# Redesigning an antibody Fv against a Bacteroidota HMA domain-containing protein

Target, an HMA domain-containing protein from Bacteroidota: MQKIYFTVMIKVILYSWNEGLKKVSLTKLQIDLLGKSLKESKSNVDLLLEGNKVIFEVENPDLAKVFLHEADKLGVNCKMFVE

Starting Fv, with heavy (HC) and light (LC) chains each numbered sequentially: VH: EVQLVQSGAEVKEPGSSVKVSCKASGGTFSSLNISWVRQAPGQGLEWMGVIILLVGKPNYAQKFQGRVTITADESTTTVYMELSSLRSDDTALYYCAREHWLDGDDDDDTQFFDPWGQGTLVTVSS VL: AIRMTQSPSSLSASVGDRVTITCRASQSIDNFLNWYQQKPGKAPKVLIYGASSLQSGVPSRFSGSGSGTDFTLTISRLQPEDFATYYCQQYMDRFVSFGGGTKVEIK

The predicted pose of the binder on its target:
């Protein structure tokens, strides 16, 4: 029997933002939880502010949940789903 | 404001381990990122790793991967750094430092270490 | 990891001199660079952040410039309290690193 290992990817989608969004805190959250570079993290915040959706693929479901909760506190409208 | 106070100097034998503590006060402990930086006598600063206290997640410099362990105890607001398999070139002053982010809104998303602990001298006897 | 090459490793200067210290990154780090000052027996203290921004309380004789891979710290008129060791530090990614340091000594 062949063993196949799958990495379950969770998508976290930032789809809009509310007045008062904490931009620097959202940059920091990406670095701290998702391991993004500062440059990429700032770019993602800029994309969101410009009206684009930002999608992250996260392997750890607990980390994805923490990210969603913290992002929501920062003024980001977001959701997650398993692919 | 945030203050970092470290444990006292230690003298260790080669092959042993050392565990240095860094007690944080001020601010909210779970929101801190705490790095460890060492400095051998007459040498430069060397980053060892960080703990992201929000999720208790450490990240280690490749040089120290496998020998360093960074942990935290929220009940005592203390971060620990343990370095194992000590050798004479591990003799150094070990600092903890908080990763500080500036309150900025434009292109100045910046971070630097502030404050630092007072440093802990670890001497590995020859 | 991103390597930071700092030069010179030491220099001797007199009070009033203009001092220039350089730092080079092994890859582009945009402007994600800090400069620290360290005096004997003390922890490092940030002087310049974001390559060129002066930290509060730091005298205006300190200035930083550069982007990409090449960076400079300048002290326009060296004062007695400026004899110290200076470090650059990149924060382009999670794995930060320091330059080797530049010791500025009295001539």
């Amino acid at each position: 029997m062949q063993k196949i290992y799958f990495t379950v990817m969770i998508k976290v989608i930032l789809y809009s933002w509310n007045e008062g969004l904490k931009k620097v805190s959202l940059t920091k959250l990406q670095i701290d939880l998702l391991g993004k570079s500062l440059k990429e993290s700032k770019s993602n915040v800029d994309l969101l502010l410009e009206g684009n959706k930002v999608i992250f693929e996260v392997e750890n479901p607990d980390l994805a949940k923490v990210f969603l909760h913290e992002a929501d506190k920062l003024g980001v409208n977001c959701k997650m789903f398993v692919e | 404001e945030v203050q970092l106070v470290q444990s006292g100097a230690e003298v260790k034998e080669p092959g042993s381990s050392v565990k240095v503590s860094c007690k944080a006060s001020g601010g909210t402990f779970s929101s801190l990122n705490i790095s460890w930086v060492r400095q051998a006598p007459g040498q430069g600063l060397e980053w060892m790793g960080v703990i992201i206290l929000l999720v208790g997640k450490p990240n280690y410099a490749q040089k120290f991967q496998g020998r360093v362990t960074i942990t935290a105890d929220e009940s005592t607001t203390t971060v620990y750094m343990e370095l194992s398999s000590l050798r004479s070139d591990d003799t150094a002053l070990y600092y903890c430092a908080r990763e500080h982010w500036l309150d900025g809104d434009d292109d100045d998303d910046t971070q630097f270490f502030d404050p630092w602990g007072q440093g802990t001298l670890v001497t590995v006897s020859s | 990891a991103i390597r930071m090459t700092q030069s010179p490793s030491s220099l001797s200067a007199s009070v009033g001199d203009r001092v220039t210290i350089t730092c080079r990154a092994s890859q582009s780090i945009d402007n994600f660079l800090n400069w620290y000052q360290q005096k004997p027996g003390k922890a490092p203290k940030v002087l310049i952040y974001g390559a060129s921004s002066l930290q509060s309380g730091v005298p205006s004789r300190f200035s930083g410039s550069g982007s990409g891979t090449d960076f400079t710290l300048t002290i326009s008129r060296l004062q007695p309290e400026d004899f110290a060791t200076y470090y650059c530090q990149q924060y382009m990614d999670r794995f930060v690193s320091f330059g080797g340091g530049t010791k500025v000594e009295i001539k």

All structures and outcomes here were computed from models of the binding interface, not measured.

## HC CDR3 and CDR2

The first variant was HC D108E+D109V. HC D108 grazed target K42, while HC D109 lay against target T27 and K42 and hydrogen-bonded to the threonine. The pair ranked better and became the running best. HC E108 only brushed target V24, whereas HC V109 gave up the hydrogen bond but kept both neighbours and added target L38. Valine probably suited this partly nonpolar patch, although neither mutation was tested alone.

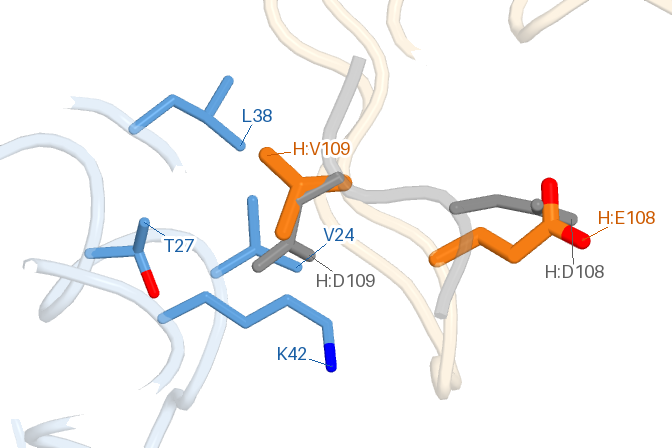
HC D108E+D109V with target V24, T27, L38 and K42, showing old side chains in gray, new ones in orange and target residues in blue. Dashes in these pictures mark polar contacts in a single prediction; the text counts only contacts that most of the models share.

HC L54E put a carboxylate in place of a leucine that rested on target E70. The modelled interaction became far weaker, and leucine stayed. No reliable pose emerged for this variant, but repulsion between the two glutamates was a plausible cause.

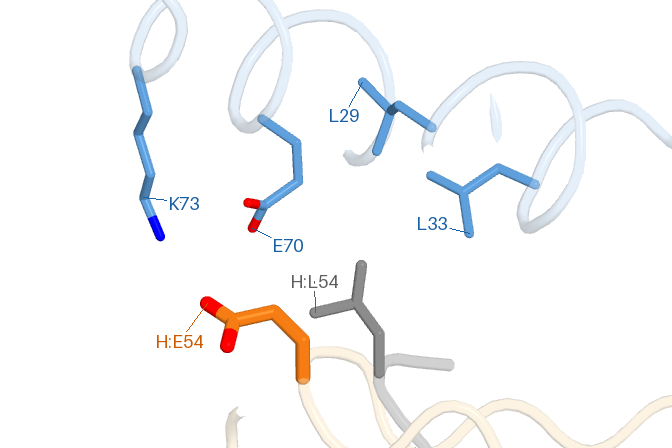
HC L54E with target L29, L33, E70 and K73.

In HC K57I+T110G, the original lysine skimmed target D32 and L33, and the threonine had no stable target contact. This variant ranked better, and both mutations were carried forward. HC I57 lightly touched target L63, HC G110 had no steady partner, and HC V109 lost its packing on target T27. These contacts did not explain the gain, which could have come from either mutation.

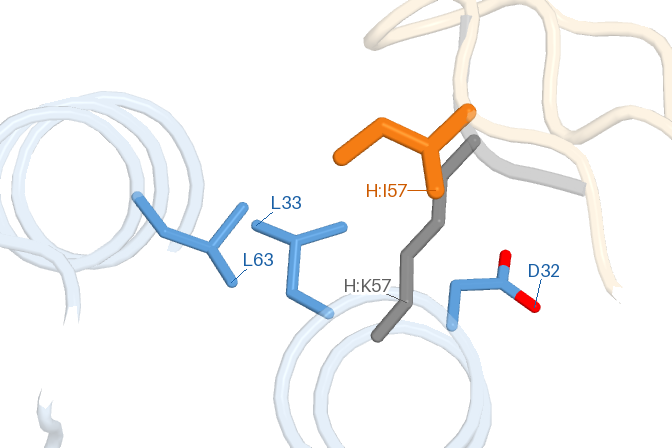
HC K57I with target D32, L33 and L63.

HC D105W replaced an aspartate that had no lasting target contact in the running best. The ranking was essentially unchanged, so the mutation was not kept. Tryptophan found no partner either, suggesting that a large nonpolar surface offered little without something to cover.

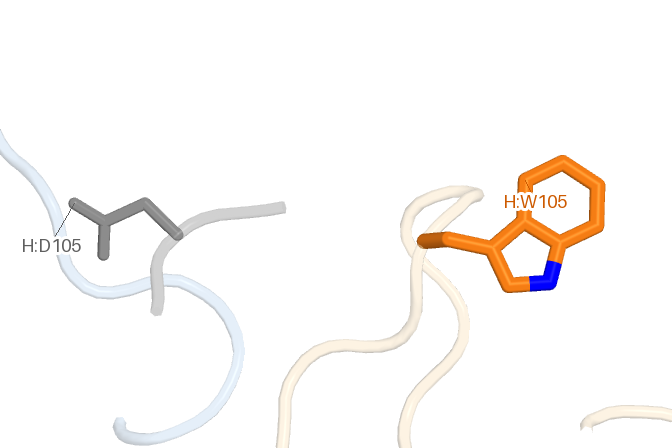
HC D105W, with the old binder laid onto the new pose.

## The CDR3 loops and HC CDR1

HC F112A + LC M92D altered both chains. HC F112 made no steady target contact, while LC M92 leaned on target K39 and shared a backbone-to-backbone hydrogen bond with target L38. The variant ranked far worse and was discarded. Yet LC D92 kept both contacts and added a hydrogen bond to the target K39 backbone, and LC R94 gained packing on target G35. The cost may have come from removing internal support for HC CDR3 or from partly burying a charge; the contacts did not account for it.

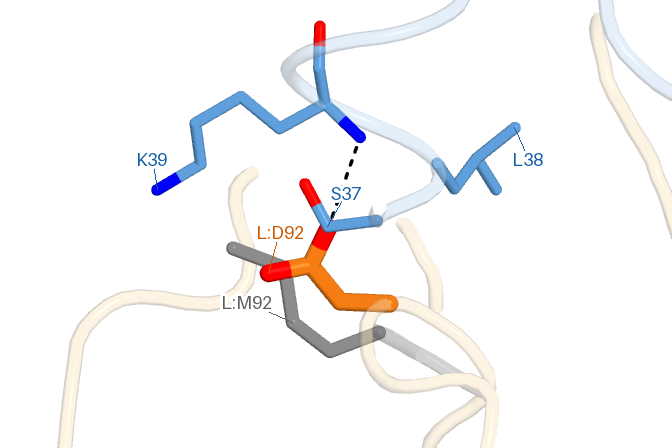
LC M92D with target S37, L38 and K39.

HC S31G removed the side chain of a serine that just reached target K28. The modelled interaction held about level, and serine was retained. Glycine made the same glancing contact, so the hydroxyl probably contributed little.

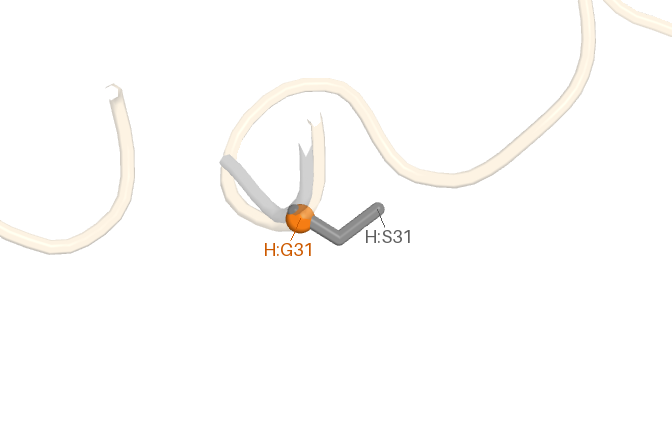
Close-up of HC S31G.

HC N33 hydrogen-bonded to target D32, and HC N33K placed a positive charge there. The variant ranked worse and was dropped, even though the lysine lay against target D32 and formed a salt bridge with it. That bridge may not have repaid the cost of stripping water from the charges and confining a long, flexible side chain.

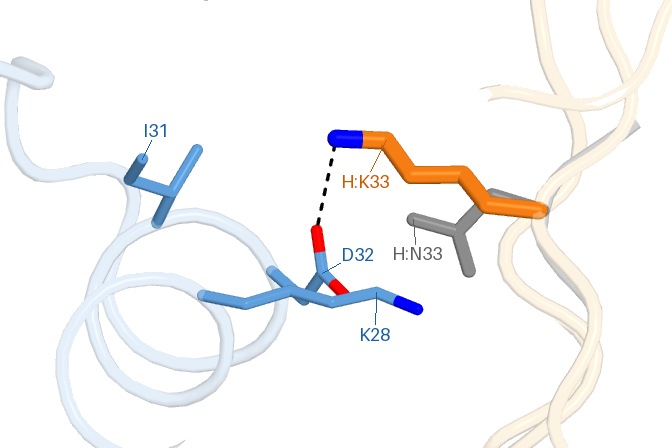
HC N33K with target K28, I31 and D32.

LC Y91L exchanged an aromatic residue seated against target L38 for a smaller, branched one. The modelled interaction got much weaker, so tyrosine remained. The new leucine scarcely reached target L38. Elsewhere, HC D107 lost a salt bridge to target K23, and LC R94 gained packing on target G35. Hydrophobicity alone was apparently no substitute for the reach and shape of the ring.

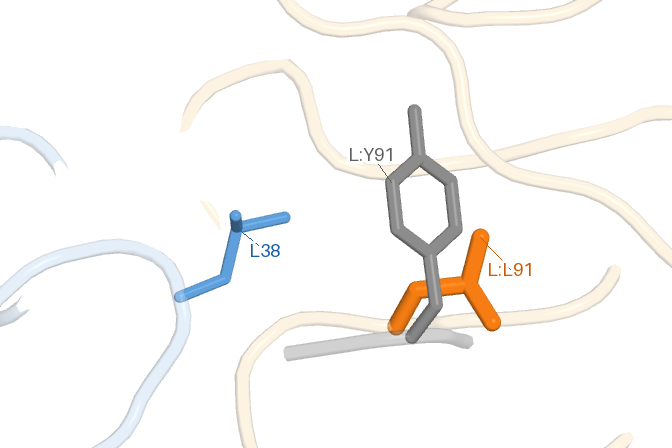
LC Y91L with target L38.

HC L32D put a charge at a position with no persistent target contact. It ranked better and joined the running best. The new aspartate had no steady target partner either, and the salt bridge between HC D107 and target K23 disappeared. Direct contacts left the gain unexplained, though an effect on loop shape was possible.

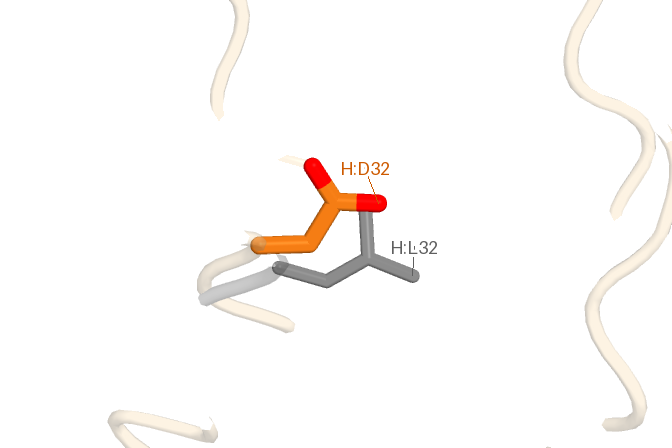
Close-up of HC L32D.

## The rim near target V24 and L63

HC I57K+L102I restored the original lysine at one site and changed side-chain branching at the other. HC I57 had grazed target L63, and HC L102 target V24. The variant ranked about the same and was not adopted. HC K57 had no stable contact, while HC I102 still brushed target V24, against which HC V109 now packed. LC R94 traded its hydrogen bond to the target D32 backbone for a salt bridge with that residue. These shifts may have been minor or may have cancelled out.

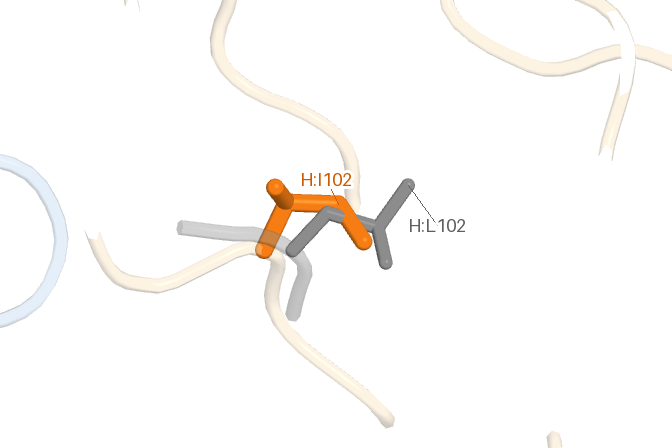
Close-up of HC L102I.

HC G104S added a small side chain where glycine skimmed target V24. The modelled interaction hardly changed, and glycine stayed. Serine touched the same valine just as lightly, suggesting room for a hydroxyl but no useful partner for it.

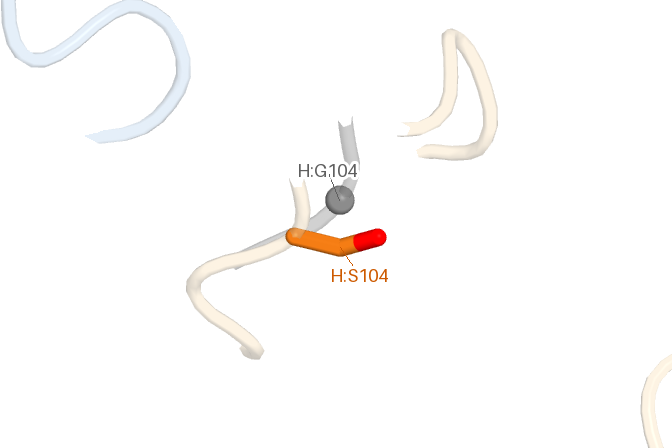
Close-up of HC G104S.

## HC CDR2 against target L33

HC V55A trimmed a valine that sat against target L33. This weakened the modelled interaction and was rejected. Alanine only grazed target L33 and L63. Although HC I57 now packed against target L63, HC W101 lost its packing on target V24, and HC D107 lost a backbone hydrogen bond to target K42. Valine's two methyl groups probably filled space that alanine left open.

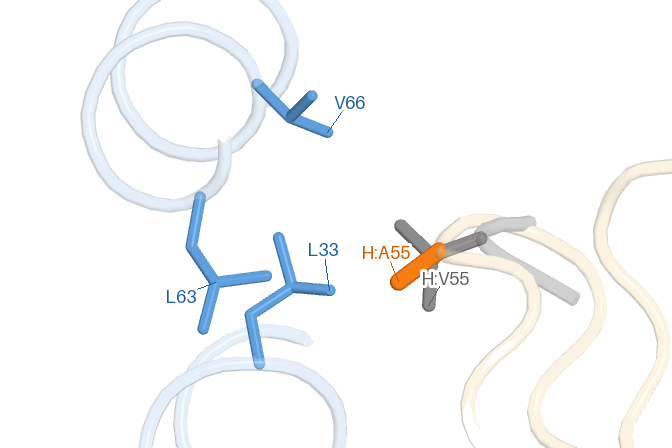
HC V55A with target L33, L63 and V66.

HC L54W enlarged the adjacent leucine, which contacted target L33 and E70 in the running best. The variant ranked far worse and was set aside. Tryptophan spread across target L29, D32, L33, V66 and E70 and hydrogen-bonded to the aspartate. However, the hydrogen bonds from HC D107 to target K42 and from LC R94 to the target D32 backbone were lost. The bulky ring may have gained its local contacts at the expense of the wider fit.

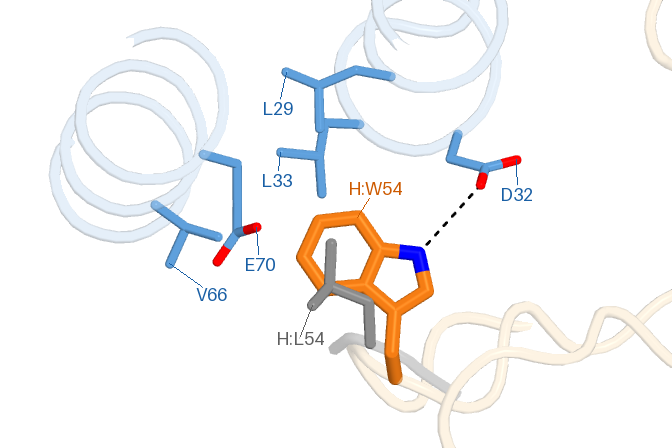
HC L54W with target L29, D32, L33, V66 and E70.

## In and around the CDR3 loops

In HC W101K + LC M92D, the original tryptophan covered target V24, K28, I31 and L38, while the methionine met target L38 and K39 as before. The modelled interaction became far weaker, and neither mutation was kept. HC K101 had no steady target contact, and LC D92 retained only the backbone bond to target L38. HC V109 shifted its packing from target K42 to V24, and LC R94 lost its bond to the target D32 backbone. A new salt bridge from HC E99 to target K28 did not compensate. Losing the broad aromatic surface was a likely cause, but LC M92D had now appeared in two much poorer variants and could also have contributed.

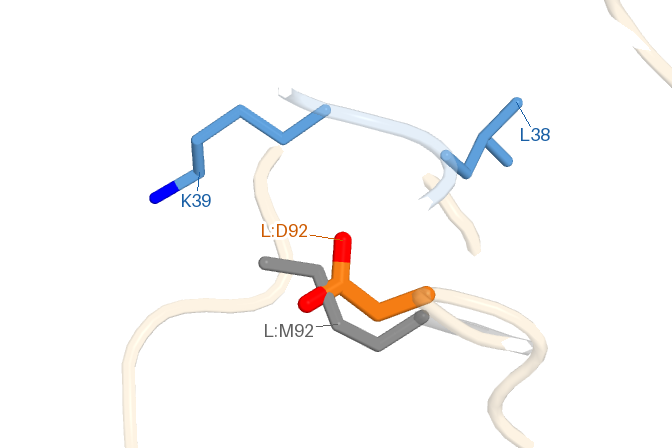
LC M92D with target L38 and K39.

HC I57L + LC R94A replaced an isoleucine that brushed target L63 and an arginine that hydrogen-bonded to the target D32 backbone. The pair ranked worse, leaving the running best intact. HC L57 made no lasting contact and LC A94 just reached target I31, while HC N33 gained a hydrogen bond to target K28. The missing arginine bond offered the simplest explanation, though it was not isolated.

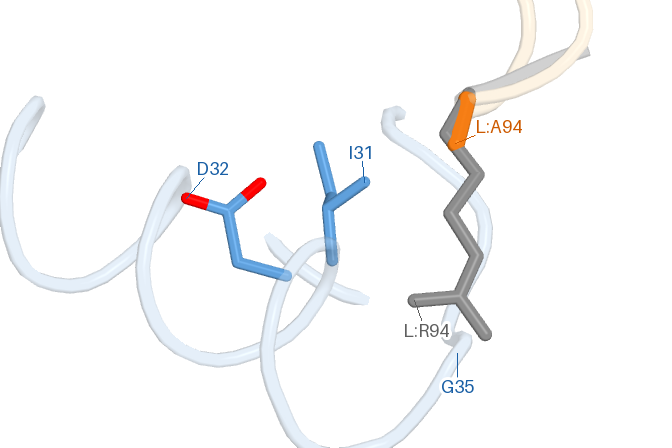
LC R94A with target I31, D32 and G35.

HC Q111W introduced an aromatic ring where glutamine had no stable target contact. The modelled interaction got stronger, and the mutation was kept. The tryptophan had no steady target partner itself, but HC V109 regained packing on target T27 and LC R94 settled against target I31, while HC W101 lost packing on target V24 and I31. The benefit was probably indirect, perhaps through repositioning of the loops.

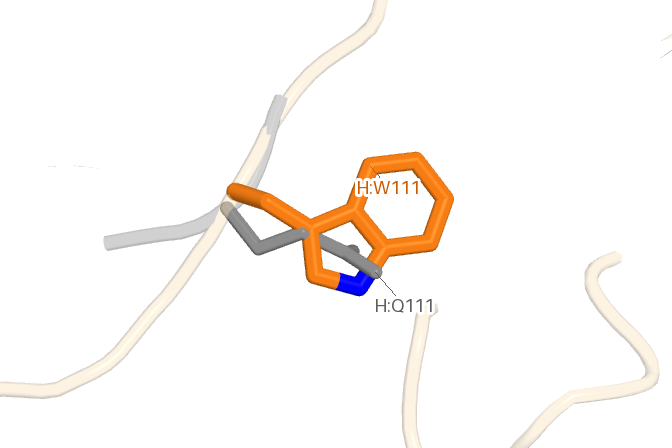
Close-up of HC Q111W.

## The whole interface

The overall best design carried HC L32D+K57I+D108E+D109V+T110G+Q111W with an unchanged LC, and it ranked far better than the start, with a confidently predicted interface.

Its sequence was: VH: EVQLVQSGAEVKEPGSSVKVSCKASGGTFSSDNISWVRQAPGQGLEWMGVIILLVGIPNYAQKFQGRVTITADESTTTVYMELSSLRSDDTALYYCAREHWLDGDDDEVGWFFDPWGQGTLVTVSS VL: AIRMTQSPSSLSASVGDRVTITCRASQSIDNFLNWYQQKPGKAPKVLIYGASSLQSGVPSRFSGSGSGTDFTLTISRLQPEDFATYYCQQYMDRFVSFGGGTKVEIK

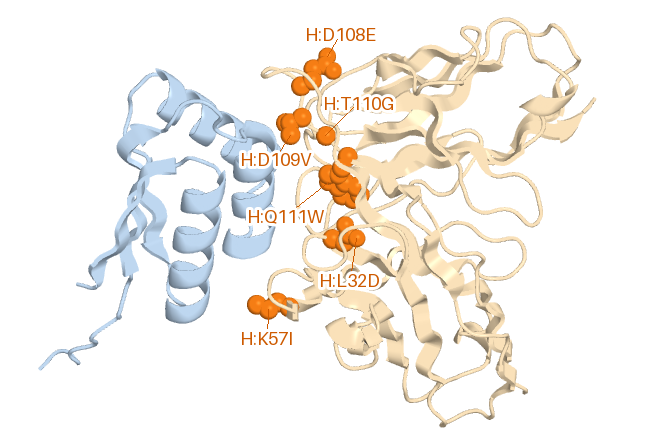
The final complex, with the target in pale blue, the binder in pale orange and side chains that differ from the start as orange spheres.

The predictions favored nonpolar cover around target L38, supplied by aromatic HC W101, LC F32 and LC Y91 and compact HC V109. LC M92 added a backbone hydrogen bond there and lay against target K39, which formed a salt bridge with acidic LC D30. Target D32 was met by a hydrogen bond from neutral HC N33, packing from HC I52 and a salt bridge from LC R94. The surface around target L33, V66 and E70 suited medium-sized aliphatic side chains, HC L54 and V55.

The predictions disfavored an acid or a bulky ring at HC 54, a lysine at HC 33, and smaller side chains at HC 55 or LC 91. Paired mutations also cautioned, less conclusively, against charging HC 101 or LC 92 and against truncating HC F112 or LC R94. Overall, they favored preserving these anchors and varying nearby HC loop positions, where several retained mutations made little or no direct contact with the target.